Mutational analysis of an antibody Fv against a Dehalococcoidia DUF3800 domain-containing protein

Target, the DUF3800 domain-containing protein: MEKIKALYMFLDESADSTKHRATVDTPSVTLTVVGVSSPEVAIQTAKQLIQEGKAELVELCGACGYRVAKAVYEAVGDQAPVGMTVHQFDNAPKICELIKKWG

Starting Fv: VH: EVQLVESGGGLVQPGGSLRLSCAASGFTISGKWMSWVRQAPGKGLEWVSVIVGSGKINYADSVKGRFTISRHNSKNTLYLQMNSLRAEDTAVYYCARLLSSSGVWGQGTTVTVSS VL: DIVMTQSPSFLSASVGDRVTITCRASQGNPYATHAWYQQKPGKAPKLLIYANSILFSGVPSRFSGSGSGTEFTLTISSLQPEDFATYYCQQSLNDLDTTFGQGTKLEIK

Modelled complex:
């Protein structure tokens, strides 16, 4: 009956978390995607959406890394599961080339 | 090597103006969070202004209406235009990236407001 | 409009001591995050801890940050001679609002 309310955050210093967001609904999932400018904004966004009842699962993009994931987990992990995208060694050359676009 | 280098400080009379520059190297300031922080002689750190990556700007109440932060992306340079200067604006002014893992500060430039 | 108060403002300690510096915000904002900086005389501040507890790259593991709500703590587990400096906390809210504490001067006994 009730949907799972998921939050996915991606790290992009140029983002404004109040503008760069979107929601996708299916019959079983509401997914909110938010661009966050920093680890600090990621923590703030997760806390806010969980407190407002708009998120109950948190997912983090691969740009966050383990330390940011740990900080988010410490901030909200008692209230919601926190997951993260990880890449393997065979992606490393392609990832390195891709992130050169950010200068 | 990531660097921030401030310039444009000096001695100025009350009511005067100065424009500080912060030249960035080793990264592109477009889309980045950039801040000005000042420190009066013998005092603590005081945040002055920020332009965040999305382009939003904010100022400390003590400088609002007198100071203007801006950046010139093709010159990779941050600016602080300071007008209607007062004695209490006397400080070392730092350009810094306060948020995120970068942790970069310039060496500071000194502004002295005195008759 | 938030005031950050550090405690103590001044601390005298010996090499090898465990030191705790506390920072309190005048308003409890559950969304705010904290950072800690070290500053030596005549130098720019250096980042130690950001996003409440993340150790900045190259900072020794004897430094740690913790806390939530209105109270945040910087701990130095075993003081070294190079740790005698002034320490500042910083609170960030909504990436536009930033406030520094008044500073804690840590001196050798």
């Amino acid at each position: 009956m009730e949907k799972i309310k998921a939050l996915y955050m991606f790290l992009d210093e140029s983002a404004d978390s109040t503008k760069h967001r979107a929601t996708v609904d299916t019959p079983s999932v509401t997914l909110t995607v938010v661009g966050v400018s920093s680890p600090e904004v990621a923590i703030q966004t997760a806390k806010q959406l969980i407190q407002e009842g708009k998120a109950e699962l948190v997912e983090l993009c691969g740009a966050c890394g383990y330390r940011v994931a740990k900080a988010v987990y410490e901030a909200v992990g008692d209230q919601a599961p926190v997951g993260m995208t990880v890449h393997q060694f065979d992606n490393a050359p392609k990832i390195c080339e891709l992130i050169k676009k950010w200068g | 090597e990531v660097q921030l280098v401030e310039s444009g400080g000096g001695l100025v009379q009350p009511g005067g103006s100065l424009r500080l520059s912060c030249a960035a190297s080793g990264f592109t300031i477009s889309g980045k969070w950039m801040s000005w922080v000042r420190q009066a002689p013998g005092k603590g750190l005081e945040w002055v202004s920020v332009i965040v990556g999305s382009g939003k700007i904010n100022y400390a109440d003590s400088v609002k209406g007198r100071f203007t932060i801006s950046r010139h992306n093709s010159k990779n340079t941050l600016y602080l235009q300071m007008n209607s200067l007062r004695a209490e604006d006397t400080a070392v002014y730092y350009c810094a990236r306060l948020l995120s893992s970068s942790g970069v500060w310039g060496q500071g430039t000194t502004v002295t407001v005195s008759s | 409009d938030i005031v950050m108060t550090q405690s103590p403002s001044f601390l005298s300690a010996s090499v090898g001591d465990r030191v705790t510096i506390t920072c309190r915000a005048s308003q409890g904002n559950p969304y705010a995050t904290h950072a800690w900086y070290q500053q030596k005389p005549g130098k720019a501040p250096k980042l130690l801890i950001y996003a409440n507890s993340i150790l900045f790259s190259g900072v020794p593991s004897r430094f740690s940050g913790s806390g939530s709500g209105t109270e945040f703590t910087l701990t130095i587990s075993s003081l070294q001679p190079e740790d005698f400096a002034t320490y500042y906390c910083q609170q960030s809210l909504n990436d536009l609002d930033t406030t520094f504490g008044q500073g804690t001067k840590l001196e050798i006994k």

All structures and binding effects described here came from computational prediction, and none was measured in a laboratory. Binder residues carry the prefix H: (heavy chain) or L: (light chain), and target residues have no prefix. Numbering is sequential along each chain.

The site comprised target loops around Glu13 and Ser37 and helical surfaces spanning Pro39 to Gln48 and Arg67 to Glu74. In the starting model, the heavy chain faced the acidic loop, with salt bridges from H:Arg97 to Glu13 and from H:Lys56 to Asp16. The light chain covered the helices, L:Tyr31 resting on Lys47 and Gln48, and L:Ile54 on Arg67, Val68 and Ala71. Each mutant was built from and compared with the baseline, the best design up to that point.

With L:Tyr31→His, L:Tyr50→Leu and L:Asn94→Leu present, the binder's hold on the target was predicted to loosen sharply. L:Tyr31 had lain against Lys47 and Gln48, framework residue L:Tyr50 had grazed Pro39 and Glu40, and L:Asn94 had made a backbone hydrogen bond to Gln44. The mutant could not be placed reliably on the target. Loss of aromatic surface may have contributed, but no single mutation could be blamed.

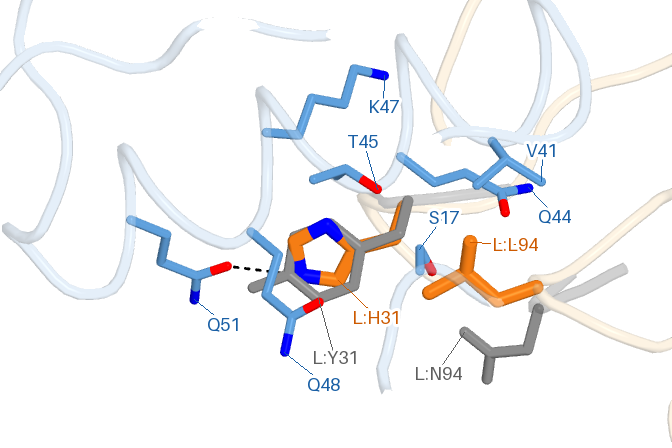
L:Tyr31→His and L:Asn94→Leu near Gln44, Lys47 and Gln48, with old side chains in gray, new ones in orange and target residues in blue. The close-ups each come from a single predicted structure, whose polar contacts are dashed; the text counts only contacts that most of the models share.

H:Ser101→Arg, L:Asn52→Asp and L:Leu93→Tyr were computed to be a probable improvement. Position H:101 had no stable target contact before or after, and L:Asp52 gave up a marginal contact with Ile43. In CDR-L3, the larger L:Tyr93 brushed Gln48 as well as Gln44. Elsewhere, L:Tyr50 settled against Pro39 and H:Gly31 lost its backbone hydrogen bond with Ser14. These small shifts did not clearly explain the gain. All three mutations entered the baseline.

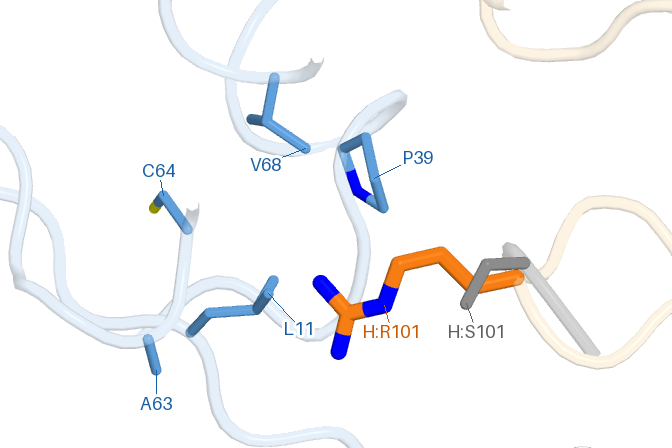
H:Ser101→Arg with target Pro39, Ala63, Cys64 and Val68.

Once H:Leu99→Phe, L:Tyr31→Val and L:Tyr93→Gly were introduced, binding was expected to decrease relative to the baseline. H:Phe99 met Glu40 as lightly as leucine had, L:Val31 still lay against Lys47 and Gln48, and L:Gly93 no longer reached Gln48. A new hydrogen bond from H:Trp33 to Ser37 and a salt bridge from L:Asp52 to Lys47 did not compensate. The smaller light-chain residues may have covered the helix less well, and the set was discarded.

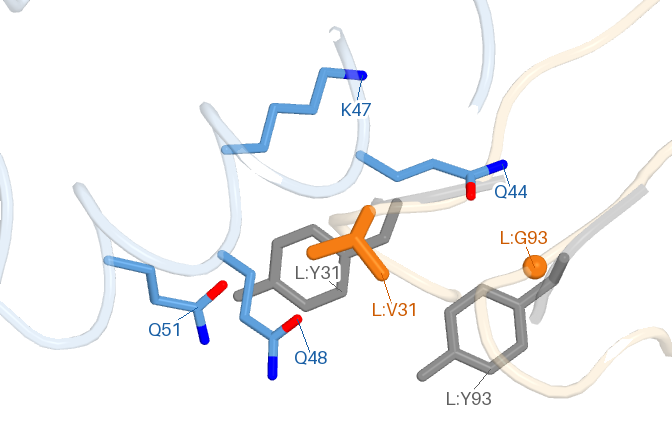
L:Tyr31→Val and L:Tyr93→Gly with target Gln44, Lys47 and Gln48.

Provided H:Gly31→Trp, H:Arg101→Tyr and L:Ile54→Lys were present, the modelled hold on the target weakened greatly. No dependable binding arrangement emerged. H:Gly31 had sat beside Glu13 and Ser14, where tryptophan may not fit, whereas H:Arg101 had lacked a lasting partner. L:Ile54 had leaned on Arg67 and Ala71, so lysine would put a positive charge near a target arginine. Crowding and repulsion were both plausible causes.

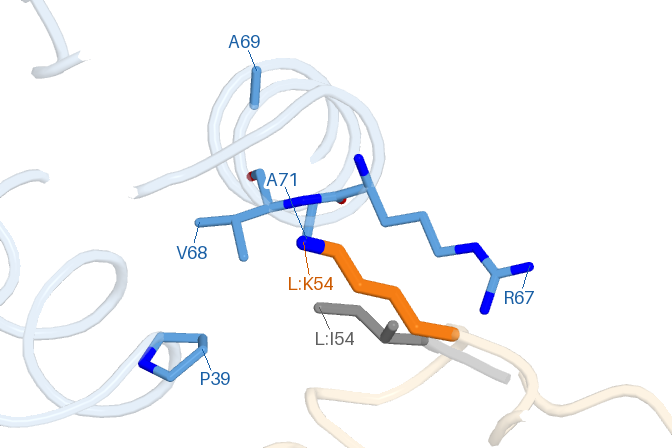
L:Ile54→Lys laid onto the baseline pose, with target Arg67, Val68 and Ala71.

L:Tyr50→Lys alone was a probable impairment of predicted binding, and a large one. The tyrosine had rested on Pro39, and the lysine mutant yielded no trustworthy complex. Aromatic rings stack well against proline, and a narrow, flexible lysine presumably could not supply that surface. The outcome showed that a framework position could matter greatly at this site.

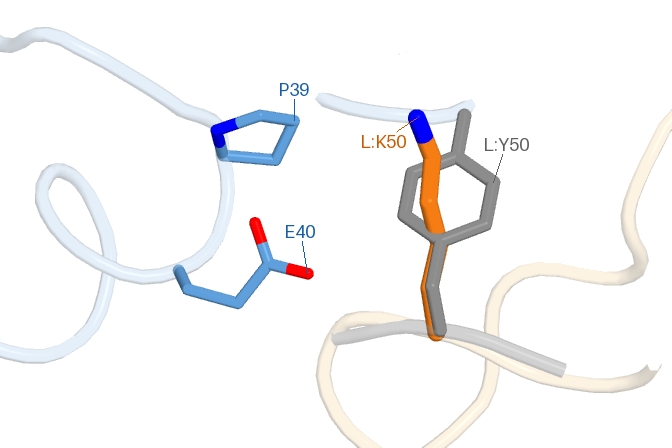
L:Tyr50→Lys with target Pro39 and Glu40.

When H:Leu99→His, H:Arg101→Pro and L:Tyr93→Leu were combined, binding was expected to fall below that of the baseline. Neither H:His99 nor H:Pro101 engaged the target consistently, and L:Leu93 skimmed Gln44 without reaching Gln48. Backbone hydrogen bonds nevertheless appeared from H:Gly31 to Ser14 and from L:Tyr31 to Gln44. Proline may have distorted CDR-H3, or the missing tyrosine may have mattered. The baseline was retained.

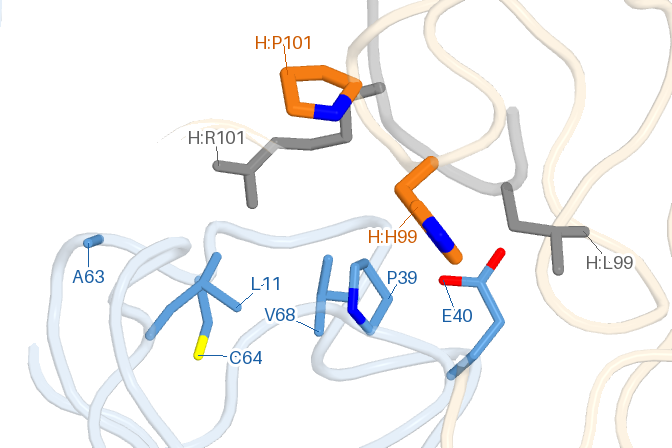
H:Arg101→Pro and H:Leu99→His with target Pro39, Glu40, Ala63 and Cys64.

With H:Trp33→Val and L:Tyr50→Arg in place, the binder's hold was predicted to stay about the same. H:Val33 preserved the backbone hydrogen bond to Glu13, while L:Arg50 remained on Pro39 and added a salt bridge to Glu40. Hydrogen bonds also formed from H:Gly31 to Ser14, H:Arg101 to the Ala63 backbone and L:Tyr93 to Gln48. Arginine's flat guanidinium group may replace a ring better than lysine does, although the two mutations could have offset each other. Neither was kept.

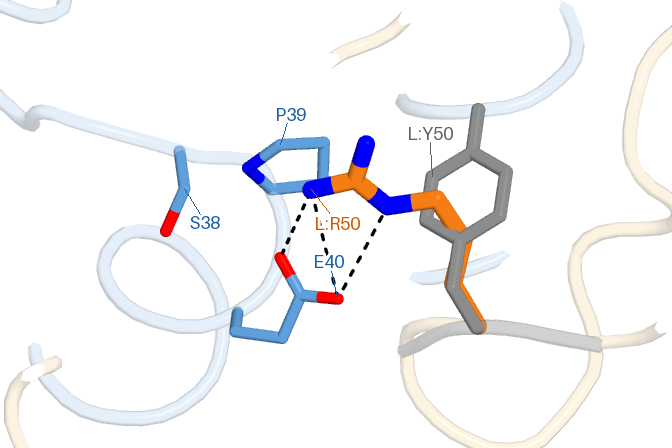
L:Tyr50→Arg with target Ser38, Pro39 and Glu40.

For H:Lys32→Gly, H:Arg97→Asn and L:Ser53→Arg, the computed outcome was a probable severe impairment. H:Lys32 had lain against Glu13 and H:Arg97 had formed a salt bridge with it, whereas L:Ser53 had no persistent contact in this baseline. The mutant's position on the target was unresolved. Removing positive charge around Glu13 was the likeliest cause, though the added bulk at L:53 could not be excluded.

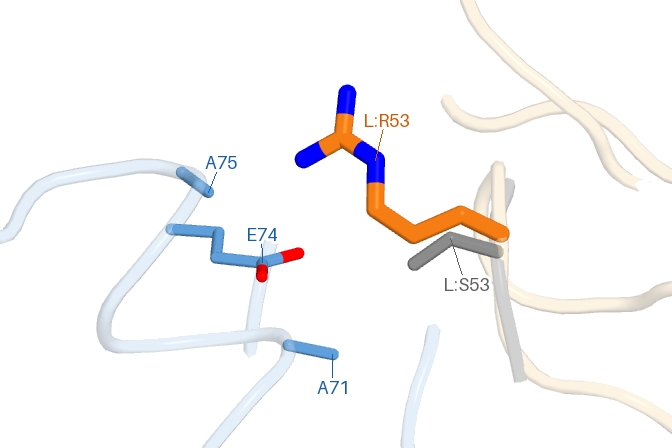
L:Ser53→Arg with target Ala71, Glu74 and Ala75.

Once H:Trp33→His was made, binding was expected to increase relative to the baseline. This CDR-H1 histidine kept the backbone hydrogen bond to Glu13 and also nestled against that residue. H:Gly31 regained its bond with Ser14, and H:Arg101 now contacted Pro39 and hydrogen-bonded to the Cys64 backbone. A compact polar ring probably suited the space beside the glutamate better than the bulky indole. The mutation was carried forward.

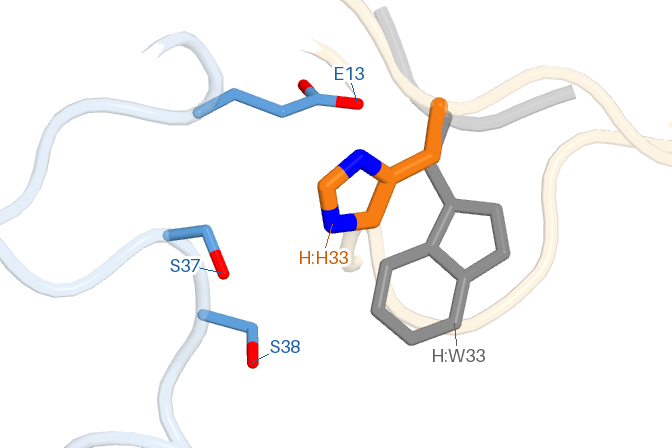
H:Trp33→His with target Glu13, Ser37 and Ser38.

Provided H:Thr28→Ser, H:Ser100→Thr and L:Phe56→Met were present, the hold on the target was predicted to loosen. Position H:28 still had no stable partner, H:100 stayed at the edge of Glu13, and L:Met56 only grazed Arg67. L:Tyr31 gained packing against Gln44, while H:Leu99 lost the packing it had by then acquired against Glu40. The mutated residues' own contacts did not explain the decline, and none was adopted.

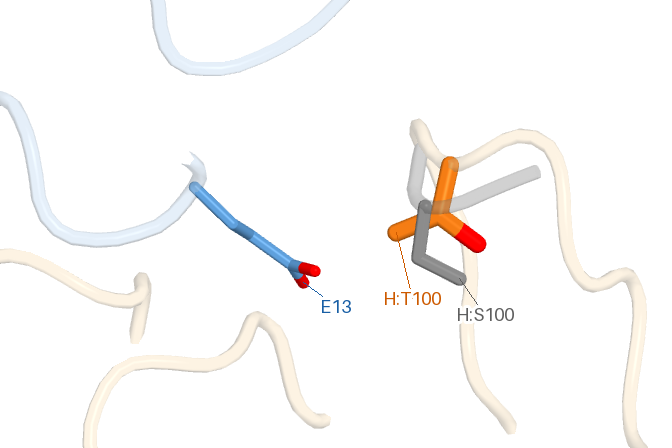
H:Ser100→Thr with target Glu13.

H:Leu99→His with L:Ala51→Pro amounted to a probable large improvement in modelled binding. H:His99 lay against Glu40, as leucine had, and also hydrogen-bonded to it. In CDR-L2, L:Pro51 exchanged alanine's packing and backbone hydrogen bond at Glu40 for contact with Pro39, Ile43 and Ala71. The pair thus appeared to give the carboxylate a polar partner and the adjacent nonpolar patch a rigid, nonpolar one.

Elsewhere, H:Thr28 reached Gly103 and H:His33 bonded to the Ser37 backbone. H:Arg101 left Cys64 and approached the like-charged Arg67, while L:Thr33 and L:Ile54 lost contact with Ile43 and Val68, respectively. Both mutations joined the baseline, with the credit undivided. H:His99 had failed to engage Glu40 in an earlier mutant, so its role probably depended on its surroundings.

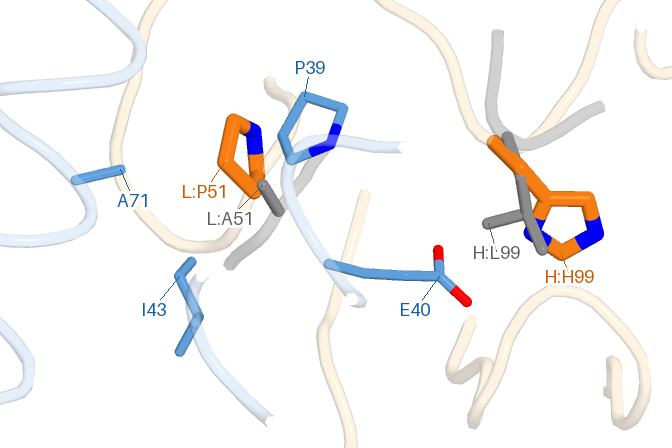
L:Ala51→Pro and H:Leu99→His with target Pro39, Glu40, Ile43 and Ala71.

When H:His33→Asp was considered, binding was expected to drop far below that of the baseline. The histidine had engaged Glu13 and the Ser37 backbone, and no credible complex was obtained with aspartate. Because tryptophan and, in a double mutant, valine had both been accommodated here, repulsion from Glu13 was a more likely explanation than size.

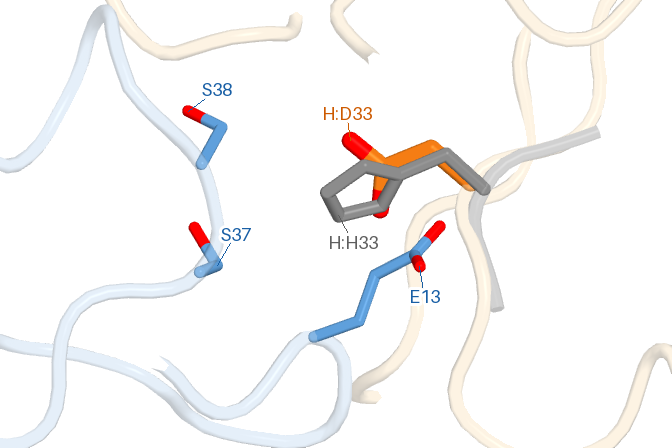
H:His33→Asp laid onto the baseline pose, with target Glu13, Ser37 and Ser38.

With L:Tyr93→Leu present, the binder's grip was predicted to slacken. This reversion reduced close packing against Gln44 to a glancing contact. Nearby L:Asp95 lost its hydrogen bonds to Ser38 and Glu40, along with its like-charge approach to Glu40, while L:Tyr31 gained contact with Gln44. The single mutation isolated a benefit of tyrosine, which may both cover Gln44 and position the rest of CDR-L3. Tyrosine was retained.

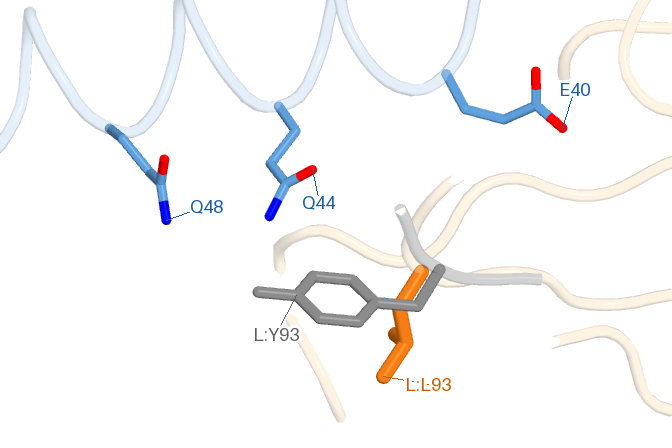
L:Tyr93→Leu with target Glu40, Gln44 and Gln48.

L:Leu55→Thr and L:Ser57→Arg were, by prediction, a probable wash. Both original residues had lain at the fringe of Arg67. L:Thr55 gained a backbone hydrogen bond to it, and L:Arg57 remained peripheral. An added bond at the rim, where water competes for polar groups, may have been worth little, and the baseline was unchanged.

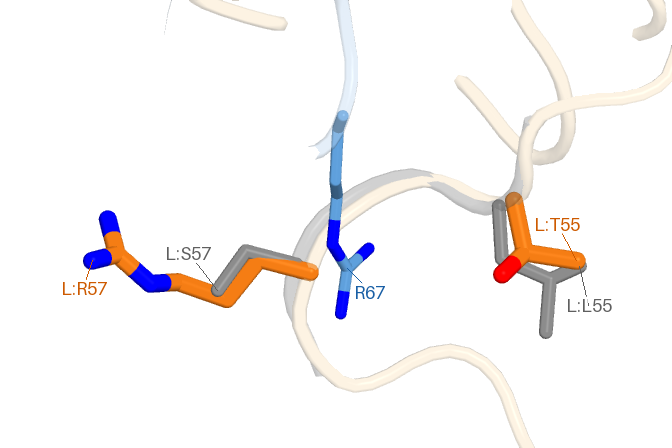
L:Leu55→Thr and L:Ser57→Arg with target Arg67.

Once H:Lys32→Gln, L:Tyr31→His and L:Asp95→Thr were introduced, binding was expected to decrease steeply. H:Lys32 had contacted Glu13 and hydrogen-bonded to the Trp102 backbone, L:Tyr31 had covered Lys47 and Gln48, and L:Asp95 had bonded to Ser37, Ser38 and, through its backbone, Glu40. The mutant had no well-defined bound position. Since separate parts of the interface were disturbed together, the damage could not be apportioned.

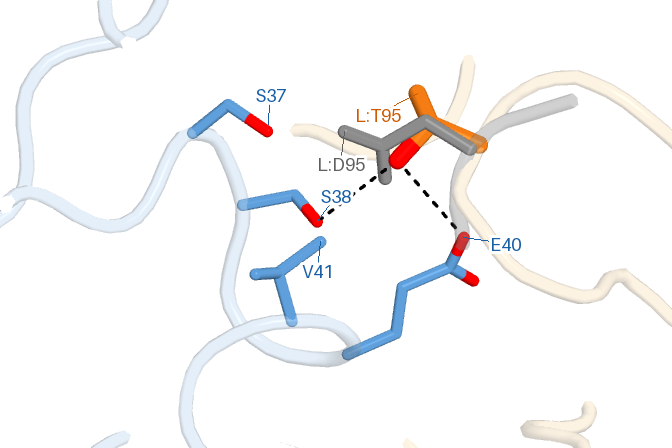
L:Asp95→Thr with target Ser37, Ser38, Glu40 and Val41.

Provided H:Gly31→Ser, L:Ile54→Leu and L:Tyr93→His were present, the predicted hold weakened. H:Ser31 touched Ser14 but lacked glycine's backbone hydrogen bond. L:Leu54 kept Arg67 but lost Lys70 and Ala71, suggesting that isoleucine's branching fitted this helix better, and L:His93 only skimmed Glu40 and Gln44. Heavy-chain contacts with Arg67, Trp102 and Gly103 also disappeared, although L:Tyr31 and L:Thr33 gained packing. Any of the mutations could have contributed, and none was kept.

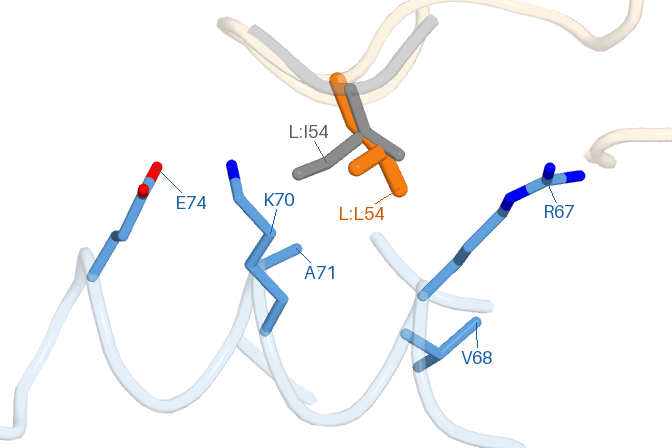
L:Ile54→Leu with target Arg67, Lys70 and Ala71.

The best design overall carried H:Trp33→His, H:Leu99→His, H:Ser101→Arg, L:Ala51→Pro, L:Asn52→Asp and L:Leu93→Tyr. It was predicted to bind far better than the starting Fv, and its interface was modelled with confidence.

Final Fv: VH: EVQLVESGGGLVQPGGSLRLSCAASGFTISGKHMSWVRQAPGKGLEWVSVIVGSGKINYADSVKGRFTISRHNSKNTLYLQMNSLRAEDTAVYYCARLHSRSGVWGQGTTVTVSS VL: DIVMTQSPSFLSASVGDRVTITCRASQGNPYATHAWYQQKPGKAPKLLIYPDSILFSGVPSRFSGSGSGTEFTLTISSLQPEDFATYYCQQSYNDLDTTFGQGTKLEIK

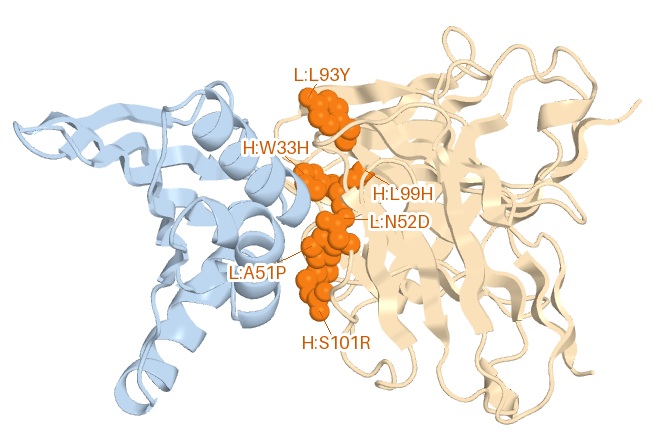
The whole final complex, with the target in pale blue, the binder in pale orange and side chains that differ from the start as orange spheres.

At the target's acidic loop, the predictions favored positive or neutral polar partners: H:Lys32, H:His33 and H:Arg97 around Glu13, and H:Lys56 at Asp16, with H:Gly31 pairing its backbone with Ser14. Around Pro39 and Glu40, they favored a flat side chain at L:50, together with histidine at H:99 to bond to Glu40 and proline at L:51 to cover the nonpolar patch. The helices were best matched by tyrosines at L:31 and L:93 and isoleucine at L:54, while L:Asp95 supplied hydrogen bonds to Ser37 and Ser38.

The clearest choices to avoid, each tested alone, were aspartate at H:33, lysine at L:50 and leucine at L:93. On the weaker evidence of combined mutations, the predictions also disfavored removing positive charge near Glu13, enlarging H:Gly31, shrinking L:Tyr31 and placing lysine at L:54 beside Arg67.